Interviewer: The target is a DUF1059 domain-containing protein from Psychromonas, possibly just one domain of it: MKTMTCRQLGGACEQSFQGETLEEIIEQNKLHIVEMMMQQDEQHIEAARKVKVLMEDSEAKRAWFANKQQLFDELPED

The starting binder is a nanobody of 122 residues: QVQLQESGGGLVQAGGSLRLSCAKSGRTDGIDAMGWFRQAPGKEREFVAAISLSLGITNYADSVKGRFTILRDKGMNTAYLQMNSLEPEDTAVYYCAAADLGPLGTPYKVFWGQGTQVTVSS

Modelled complex:
């Protein structure tokens, strides 16, 4: 089990998520982002815009996921 | 195009239970989450619950935690909302949603059902 935050995943807050894999943590953050955007939270909306632009470039997208995987791998167990 | 068919709404006494269903059909490739939202008269549409279809990970609004459960079937075409311990404040039109959330939760496309009425009488 490892812990990462919304901010570490490109979001805007310190909400934390726990998972055995990066995939599990990312899925939790995705549902959190939907909730925040539906509440019209400006900081999450702005962060989501930046990430969306990055995800349109396949090289940048691949680099983003590789970076987050490395970060997850280097984190201590909870 | 994705079609959503909701069912299971109705009238129930306070303290009772209802189970809503939402089946998706059509071109559902890329749909990776389903959820429920609700709108009471004179209020904004609010988030209720969502589920990641691949991993079954869930998120709930604080107002429904411990009372509502979102589920999906094995085929990942139907989401259910089990609503227990219903209160009059839960009265609303409940909308199913299905989405391609993309890699980080920025929805590329959201599809909505037509809504089903839930009325909780005291």
């Amino acid at each position: 089990m490892k812990t990462m935050t919304c901010r570490q995943l490109g979001g805007a807050c310190e909400q934390s998520f726990q998972g055995e894999t990066l995939e599990e943590i990312i899925e939790q953050n995705k549902l959190h982002i939907v909730e925040m955007m539906m509440q019209q939270d400006e900081q999450h909306i702005e962060a989501a815009r930046k990430v969306k632009v990055l995800m349109e470039d396949s090289e940048a997208k691949r680099a983003w996921f590789a970076n987050k995987q490395q970060l997850f791998d280097e984190l201590p167990e909870d | 195009q994705v079609q959503l068919q909701e069912s299971g709404g109705g009238l129930v006494q306070a303290g009772g239970s209802l189970r809503l269903s939402c089946a998706k059909s059509g071109r559902t490739d890329g749909i990776d989450a389903m959820g429920w939202f609700r709108q009471a008269p004179g209020k904004e549409r609010e988030f209720v619950a969502a589920i990641s279809l691949s991993l079954g990970i869930t998120n709930y609004a604080d107002s429904v935690k411990g009372r509502f459960t979102i589920l999906r079937d094995k085929g990942m075409n139907t989401a259910y909302l089990q609503m227990n311990s219903l209160e009059p404040e839960d009265t609303a039109v409940y909308y199913c949603a299905a989405a391609d959330l993309g890699p980080l939760g920025t929805p590329y496309k959201v599809f909505w059902g037509q809504g089903t009425q839930v009325t909780v009488s005291s």

With both chains numbered sequentially, rather than by an antibody scheme, what does the site look like?

Designer: It is helical. The nanobody's CDR2 loop meets a largely polar stretch of the target, including Glu24, Glu27, Gln28 and Glu35. CDR3 lies against the target's hydrophobic Val34, Val51, Met55, Trp64 and Phe65, with Lys30 and Lys52 nearby. Every structure and binding verdict here comes from computation, not from experiment.

Interviewer: The first candidate is T58L+Y108W. In the nanobody, CDR2's Thr58 grazes target Leu31, and CDR3's Tyr108 rests against target Lys52. What happens?

Designer: It scores below the starting design, which stays as our baseline, the best design so far. The model cannot place this variant reliably, so its contacts offer no explanation.

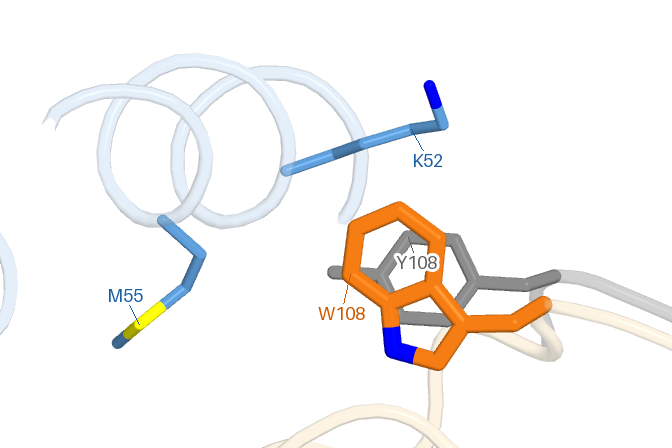
Y108W beside target Lys52 and Met55, with the old side chain gray, the new one orange and target residues blue. Dashes in these pictures mark polar contacts in a single prediction; the text follows the consensus of the predictions, so the two can differ.

Interviewer: How about S52F+L104G? Ser52 in CDR2 hydrogen-bonds to target Glu27, while Leu104 in CDR3 nestles against target Val51, Met55 and Trp64.

Designer: The predicted loss is large, with no dependable pose. Phenylalanine lacks serine's hydroxyl and glycine leaves the hydrophobic patch uncovered, so either could be responsible.

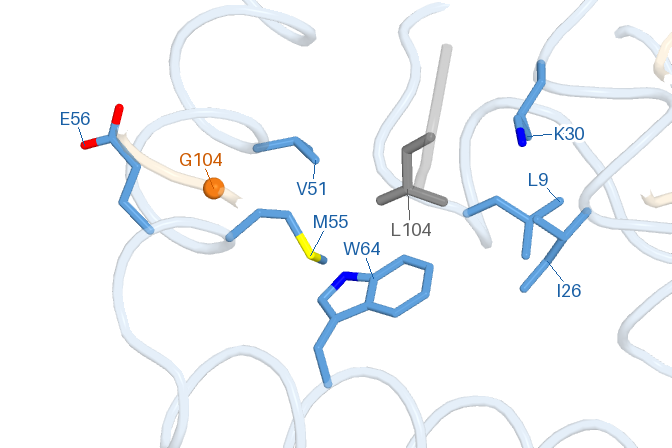
L104G overlaid on the baseline pose, near target Val51, Met55 and Trp64.

Interviewer: T106I+P107I changes CDR3 neighbors. Thr106 touches target Ala48, and Pro107 only brushes target Met37.

Designer: The two designs score about level, and the baseline stands. Ile106 reaches target Val51 and Lys52, and Ile107 reaches Met38. However, the nanobody's Pro103 loses target Met55 and its Tyr108 loses Lys52, so the exchanges may cancel.

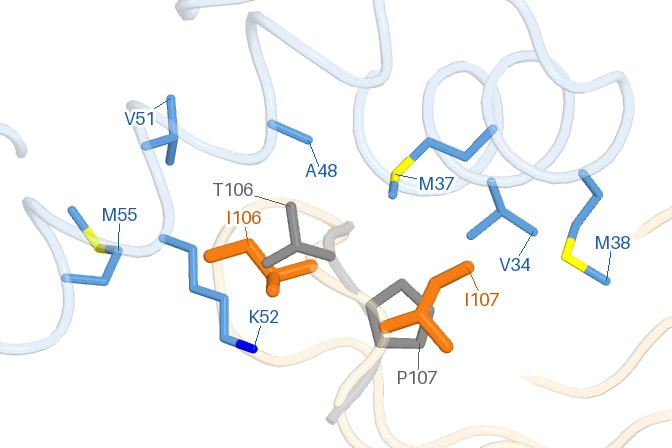
T106I+P107I among target Met37, Met38, Ala48, Val51 and Lys52.

Interviewer: And I51M+N59E, in CDR2? Ile51 hardly meets target Leu31. Asn59 lies against that leucine and hydrogen-bonds to its backbone and to target Glu35.

Designer: That is predicted to weaken binding, and the pose is uncertain. Glutamate lacks asparagine's donor group and would put a negative charge beside target Glu35, a plausible cause, though Met51 may contribute.

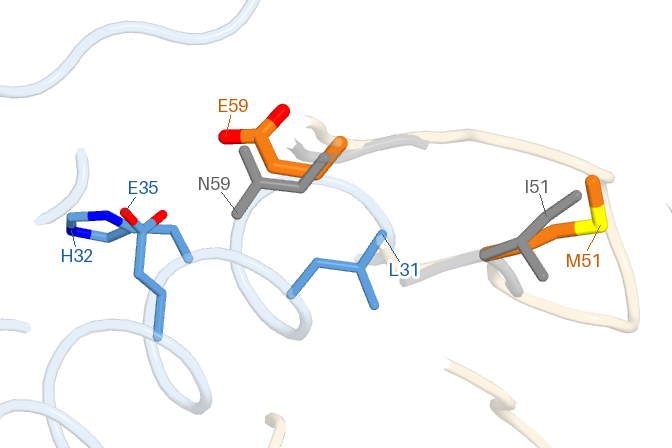
N59E and I51M near target Leu31, His32 and Glu35.

Interviewer: In I57S+L101M, CDR2's Ile57 starts against target Glu24, Glu27 and Gln28, and CDR3's Leu101 against target Lys30 and Val34.

Designer: The modelled interface deteriorates, and no clear placement emerges. Even charged residues have carbon stems to lean on, and serine may be too small to cover them as isoleucine does.

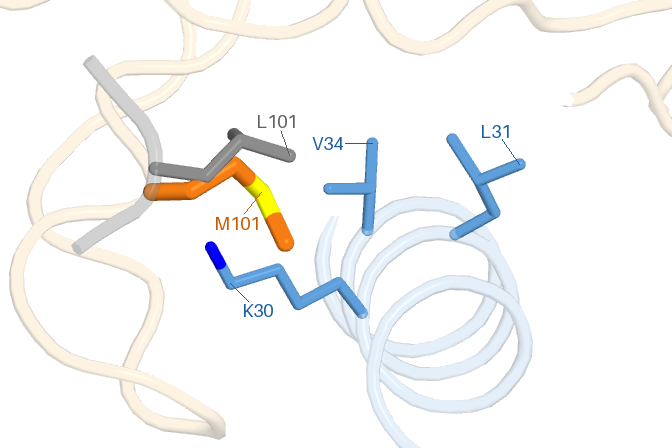
L101M beside target Lys30, Leu31 and Val34.

Interviewer: What about S52Y+L55Y? Ser52 has its bond to target Glu27, and Leu55, also in CDR2, lies across target Glu23, Glu24 and Glu27.

Designer: It scores far below the baseline, without a trustworthy pose. Tyrosine can donate a hydrogen bond, but from much farther out than serine. The rings may crowd the loop against the helix.

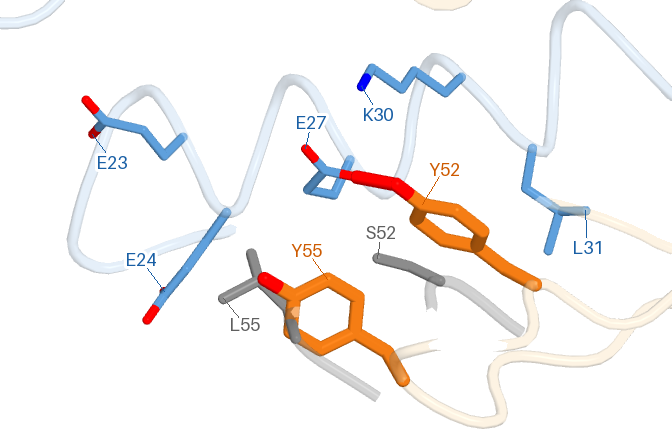
S52Y+L55Y facing target Glu23, Glu24 and Glu27.

Interviewer: L101E+L104A replaces the CDR3 leucines, one on target Lys30 and Val34, the other on target Val51, Met55 and Trp64.

Designer: A predicted loss, with the binding position unresolved. Glutamate could in principle pair with target Lys30, but both changes remove hydrophobic surface, which probably matters more.

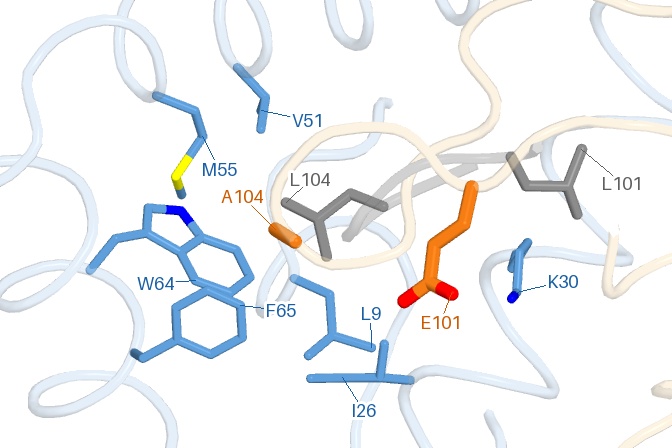
L104A and L101E near target Lys30, Val51, Met55 and Trp64.

Interviewer: Take L101M+G105R. Leu101 has those same partners, and CDR3's Gly105 skims target Lys30, Ile33, Val34 and Met37.

Designer: This scores below the baseline and gives no reliable structure. Arginine may dislike mostly nonpolar surroundings with a lysine nearby, but its effect cannot be separated from methionine's.

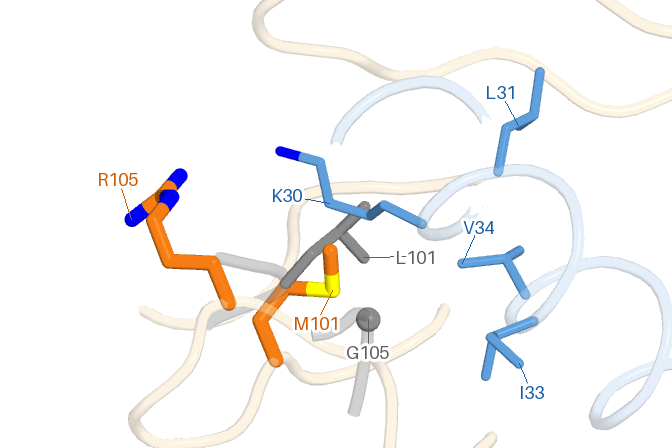
L101M+G105R beside target Lys30, Leu31, Ile33 and Val34.

Interviewer: What does T106V+Y108E do? Thr106 sits on target Ala48, and Tyr108 on target Lys52.

Designer: The modelled interface improves, making this the new baseline. Val106 keeps the Ala48 contact, while Glu108 finds no consistent partner. The nanobody's Gly105 gains a backbone hydrogen bond with target Val34, and its Phe37 and Ala97 reach target Gln39 and Met38. Its Asp32 and Ser52 lose their bonds to target Lys30 and Glu27. Trading a hydroxyl for a methyl may suit this nonpolar spot, but neither change is isolated.

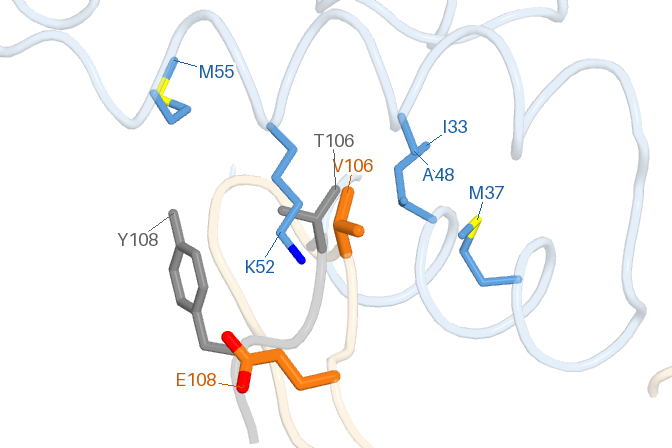
T106V+Y108E near target Met37, Ala48, Lys52 and Met55.

Interviewer: From there comes D100Y+V106I, in CDR3. Asp100 is at the fringe of target Val34, and Val106 touches target Ala48.

Designer: Binding is predicted to weaken. Tyr100 has no lasting contact, though Ile106 adds target Met37 and Lys52. Ser52 regains its bond to target Glu27, but the new contacts of Gly105, Phe37 and Ala97 vanish. Extra local packing may come at the cost of fit elsewhere.

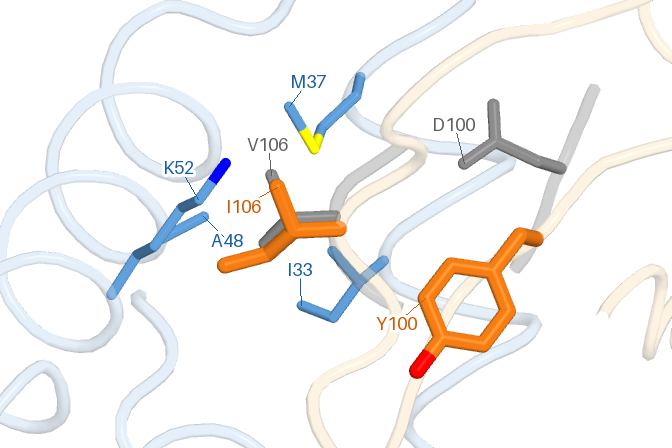
V106I and D100Y, shown with target Ile33, Met37, Ala48 and Lys52.

Interviewer: And A33V+V106I? Ala33 in CDR1 sits against target Val34, with Val106 still on target Ala48.

Designer: The modelled interface deteriorates sharply, and the pose becomes unreliable. Other candidates with Ile106 keep a pose, so suspicion falls on Val33, whose branched side chain may lack room.

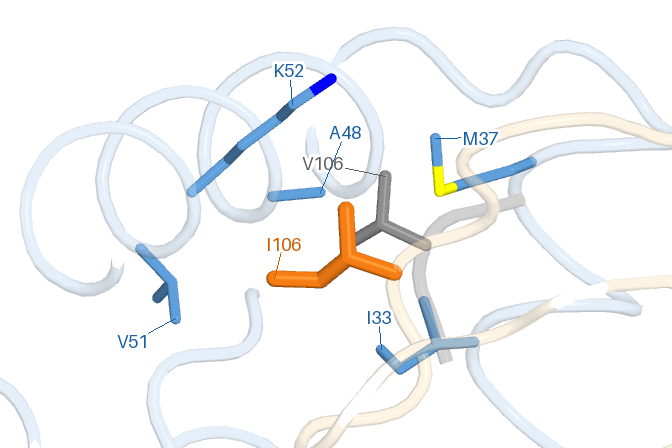
V106I among target Met37, Ala48, Val51 and Lys52.

Interviewer: In I57T+G105R, Ile57 currently covers target Glu27 and Gln28, and Gly105 bonds backbone to backbone with target Val34.

Designer: A large predicted loss, with no credible placement. This again combines a smaller, polar residue at 57 with arginine at 105, so either or both may be unsuitable.

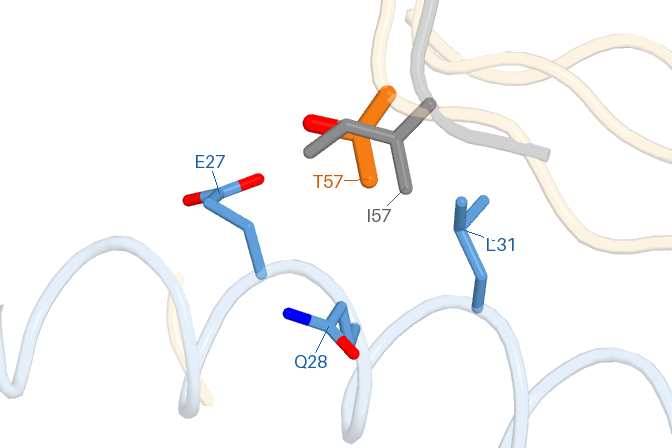
I57T beside target Glu27, Gln28 and Leu31.

Interviewer: N59Y+G105Y brings in tyrosines. Asn59 touches target Leu31 and bonds to target Glu35, and Gly105 has that backbone bond.

Designer: Predicted binding is essentially unchanged, so the baseline stays. Tyr59 lies against target Phe17, Leu31 and His32, bonding to His32 and Glu35. Tyr105 meets target Ile33, Ala48 and Val51, and bonds to Asn29 and the Leu9 backbone. Position 105 can apparently take a large residue, but losses elsewhere, including Leu101's contact with target Val34, may offset the additions.

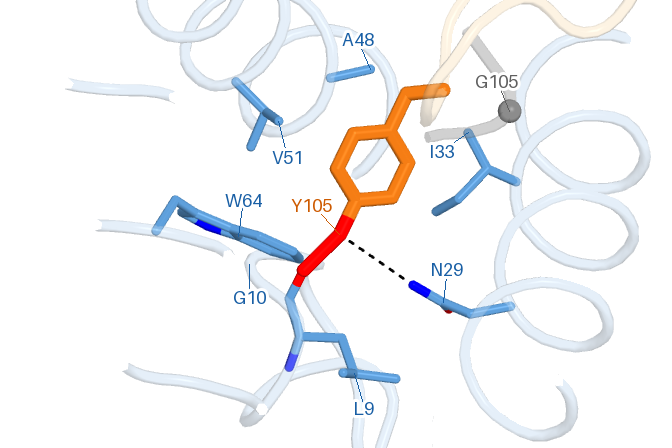
G105Y among target Leu9, Asn29, Ile33, Ala48 and Val51.

Interviewer: How does A99F+P107I fare? In CDR3, Ala99 just grazes target Val34 and Met38, while Pro107 now rests on target Val34 and Met37.

Designer: It is predicted to strengthen binding greatly and becomes the baseline. Phe99 presses on target Val34 and Met38, and Ile107 spans Val34, Met37 and Met38. Framework Phe47 gains a backbone bond to target Gln39, and Ser52 recovers target Glu27, although Phe37, Ala50 and Ala97 lose contacts. The larger side chains probably bury an underused hydrophobic patch together.

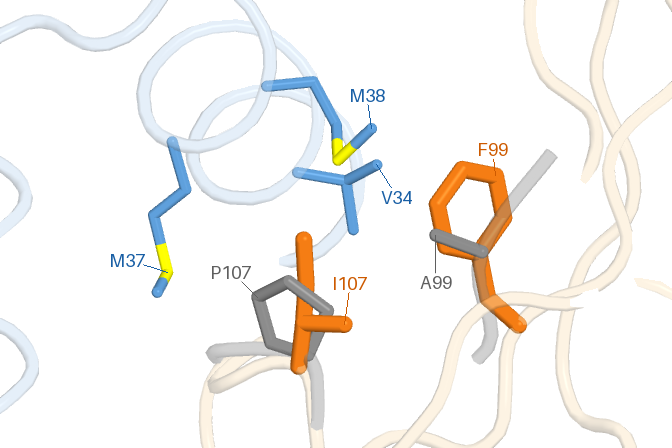
P107I and A99F against target Val34, Met37 and Met38.

Interviewer: What of P103G+L104G? Pro103 in CDR3 touches target Met55, and Leu104 touches target Val51, Met55 and Trp64.

Designer: It scores below the baseline. The glycines make only glancing contacts, and Phe47 lets go of target Gln39. Removing these side chains likely costs both hydrophobic burial and loop rigidity.

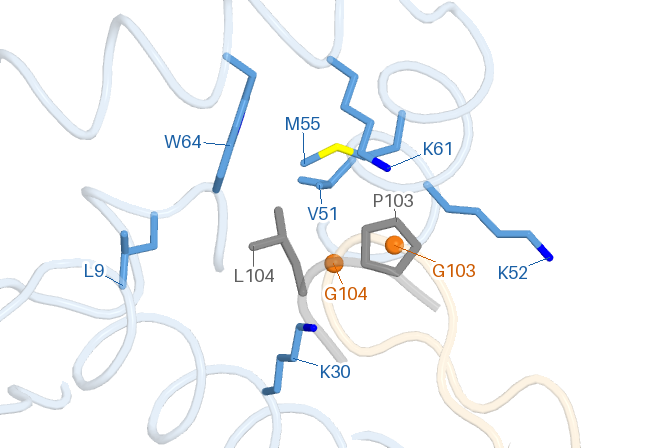
L104G and P103G near target Val51, Lys52, Met55 and Trp64.

Interviewer: Consider L55N+L101I. Leu55 lies on target Glu23 and Glu27, and Leu101 on target Val34.

Designer: The result is a predicted loss. Asn55 hydrogen-bonds to target Glu27, but Ser52 loses its hold on that residue. Ile101 touches target Lys30 and Val34. The new bond may merely replace an old one while sacrificing leucine's packing.

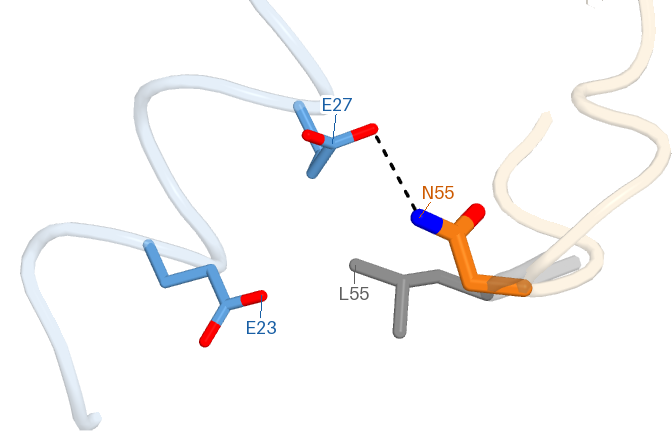
L55N beside target Glu23 and Glu27.

Interviewer: And N59Y+L101S? Asn59 bonds to target Glu35 and the Leu31 backbone, while Leu101 covers target Val34.

Designer: That is predicted to weaken binding. Tyr59 again bonds to target His32 and Glu35, but Ser101 scarcely reaches Lys30 or Val34, and Phe47 loses target Gln39. Since Tyr59 appears in an earlier level result, the shrunken side chain at 101 is the likelier cause.

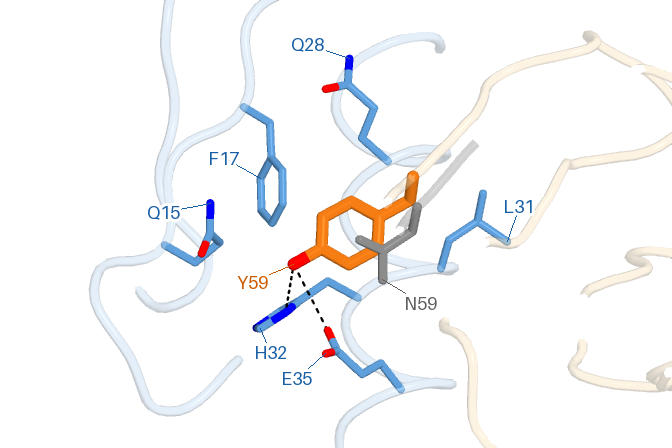
N59Y near target Phe17, Leu31, His32 and Glu35.

Interviewer: V106W+V110M enlarges CDR3 valines. Val106 now contacts target Ala48 and Lys52, and Val110 contacts target Met38.

Designer: A predicted gain, and it becomes the baseline. Trp106 spreads across target Met37, Val51, Lys52 and Met55, while Met110 stays on Met38. Leu101 picks up target Lys30 and Pro103 picks up target Phe65, though Phe47 releases Gln39. The broad indole ring plausibly covers this surface better than valine, and methionine may help too.

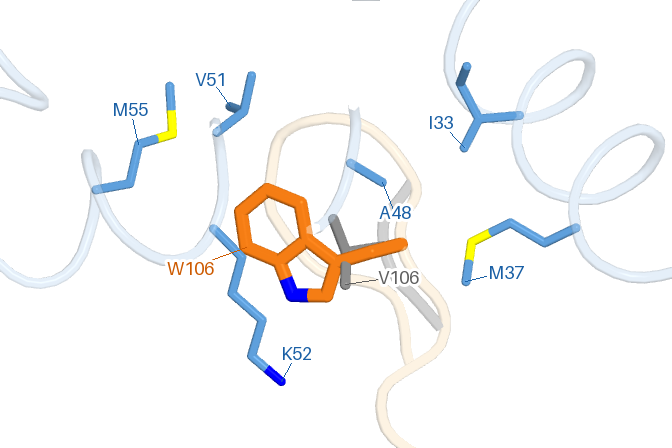
V106W among target Met37, Ala48, Val51, Lys52 and Met55.

Interviewer: What about W106I+M110V, given Trp106 on target Met37, Val51, Lys52 and Met55, and Met110 on target Met38?

Designer: The modelled interface deteriorates. Ile106 retains only target Val51 and Lys52, and Val110 hardly reaches Met38. Phe47 regains target Gln39, but the Leu101 and Pro103 additions disappear, and Ile107 loses target Met37. This supports larger side chains here, without showing which matters more.

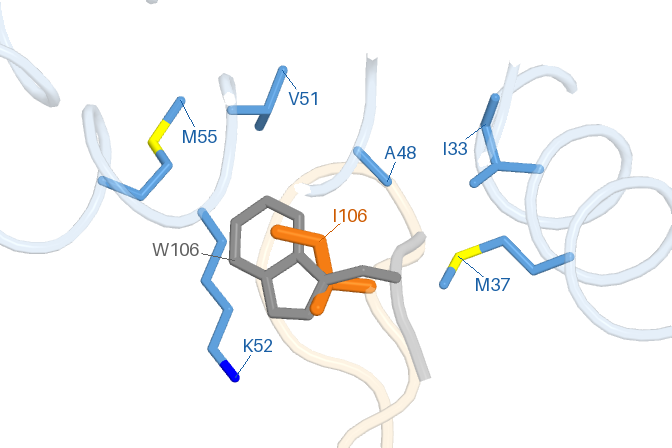
W106I among target Met37, Ala48, Val51, Lys52 and Met55.

Interviewer: Which design comes out best overall?

Designer: The one carrying A99F+T106W+P107I+Y108E+V110M relative to the start. It scores far above the starting design, and its modelled interface is confident. In that model, Glu108 forms a salt bridge with target Lys52.

Its sequence is: QVQLQESGGGLVQAGGSLRLSCAKSGRTDGIDAMGWFRQAPGKEREFVAAISLSLGITNYADSVKGRFTILRDKGMNTAYLQMNSLEPEDTAVYYCAAFDLGPLGWIEKMFWGQGTQVTVSS

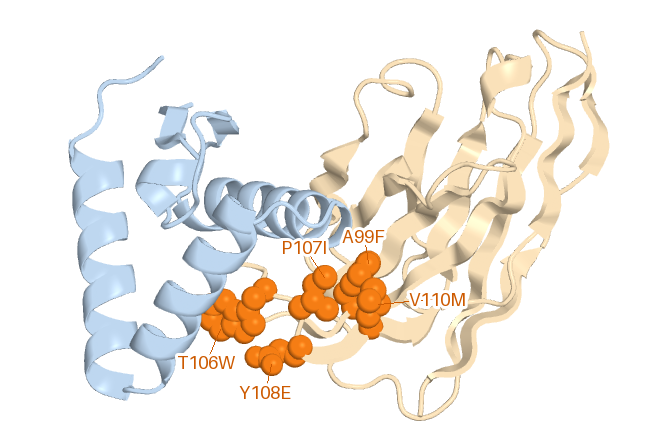
The whole final complex, with the target pale blue, the nanobody pale orange and the side chains that differ from the start as orange spheres.

Interviewer: So what does this target want from a binder?

Designer: The predictions favor broad hydrophobic coverage by CDR3. The nanobody's Phe99, Ile107 and Met110 gather over the target's Val34, Met37 and Met38 patch, helped by framework Phe37 and Trp112. Pro103, Leu104 and Trp106 cover the target patch of Val51, Met55, Trp64 and Phe65, and Leu101 links target Lys30 and Val34.

In CDR2, they favor a small hydrogen-bond donor at 52 for target Glu27, a neutral donor at 59 for target Glu35, and aliphatic side chains at 55 and 57 along the acidic helix.

They disfavor candidates with aromatics at 52, valine at 33, glutamate at 59, arginine at 105, polar residues at 57 or 101, or a trimmed side chain at 104. Because the changes come in pairs, those individual preferences remain inferences. New contacts also need weighing against those they displace, since a fuller local fit does not always improve predicted binding.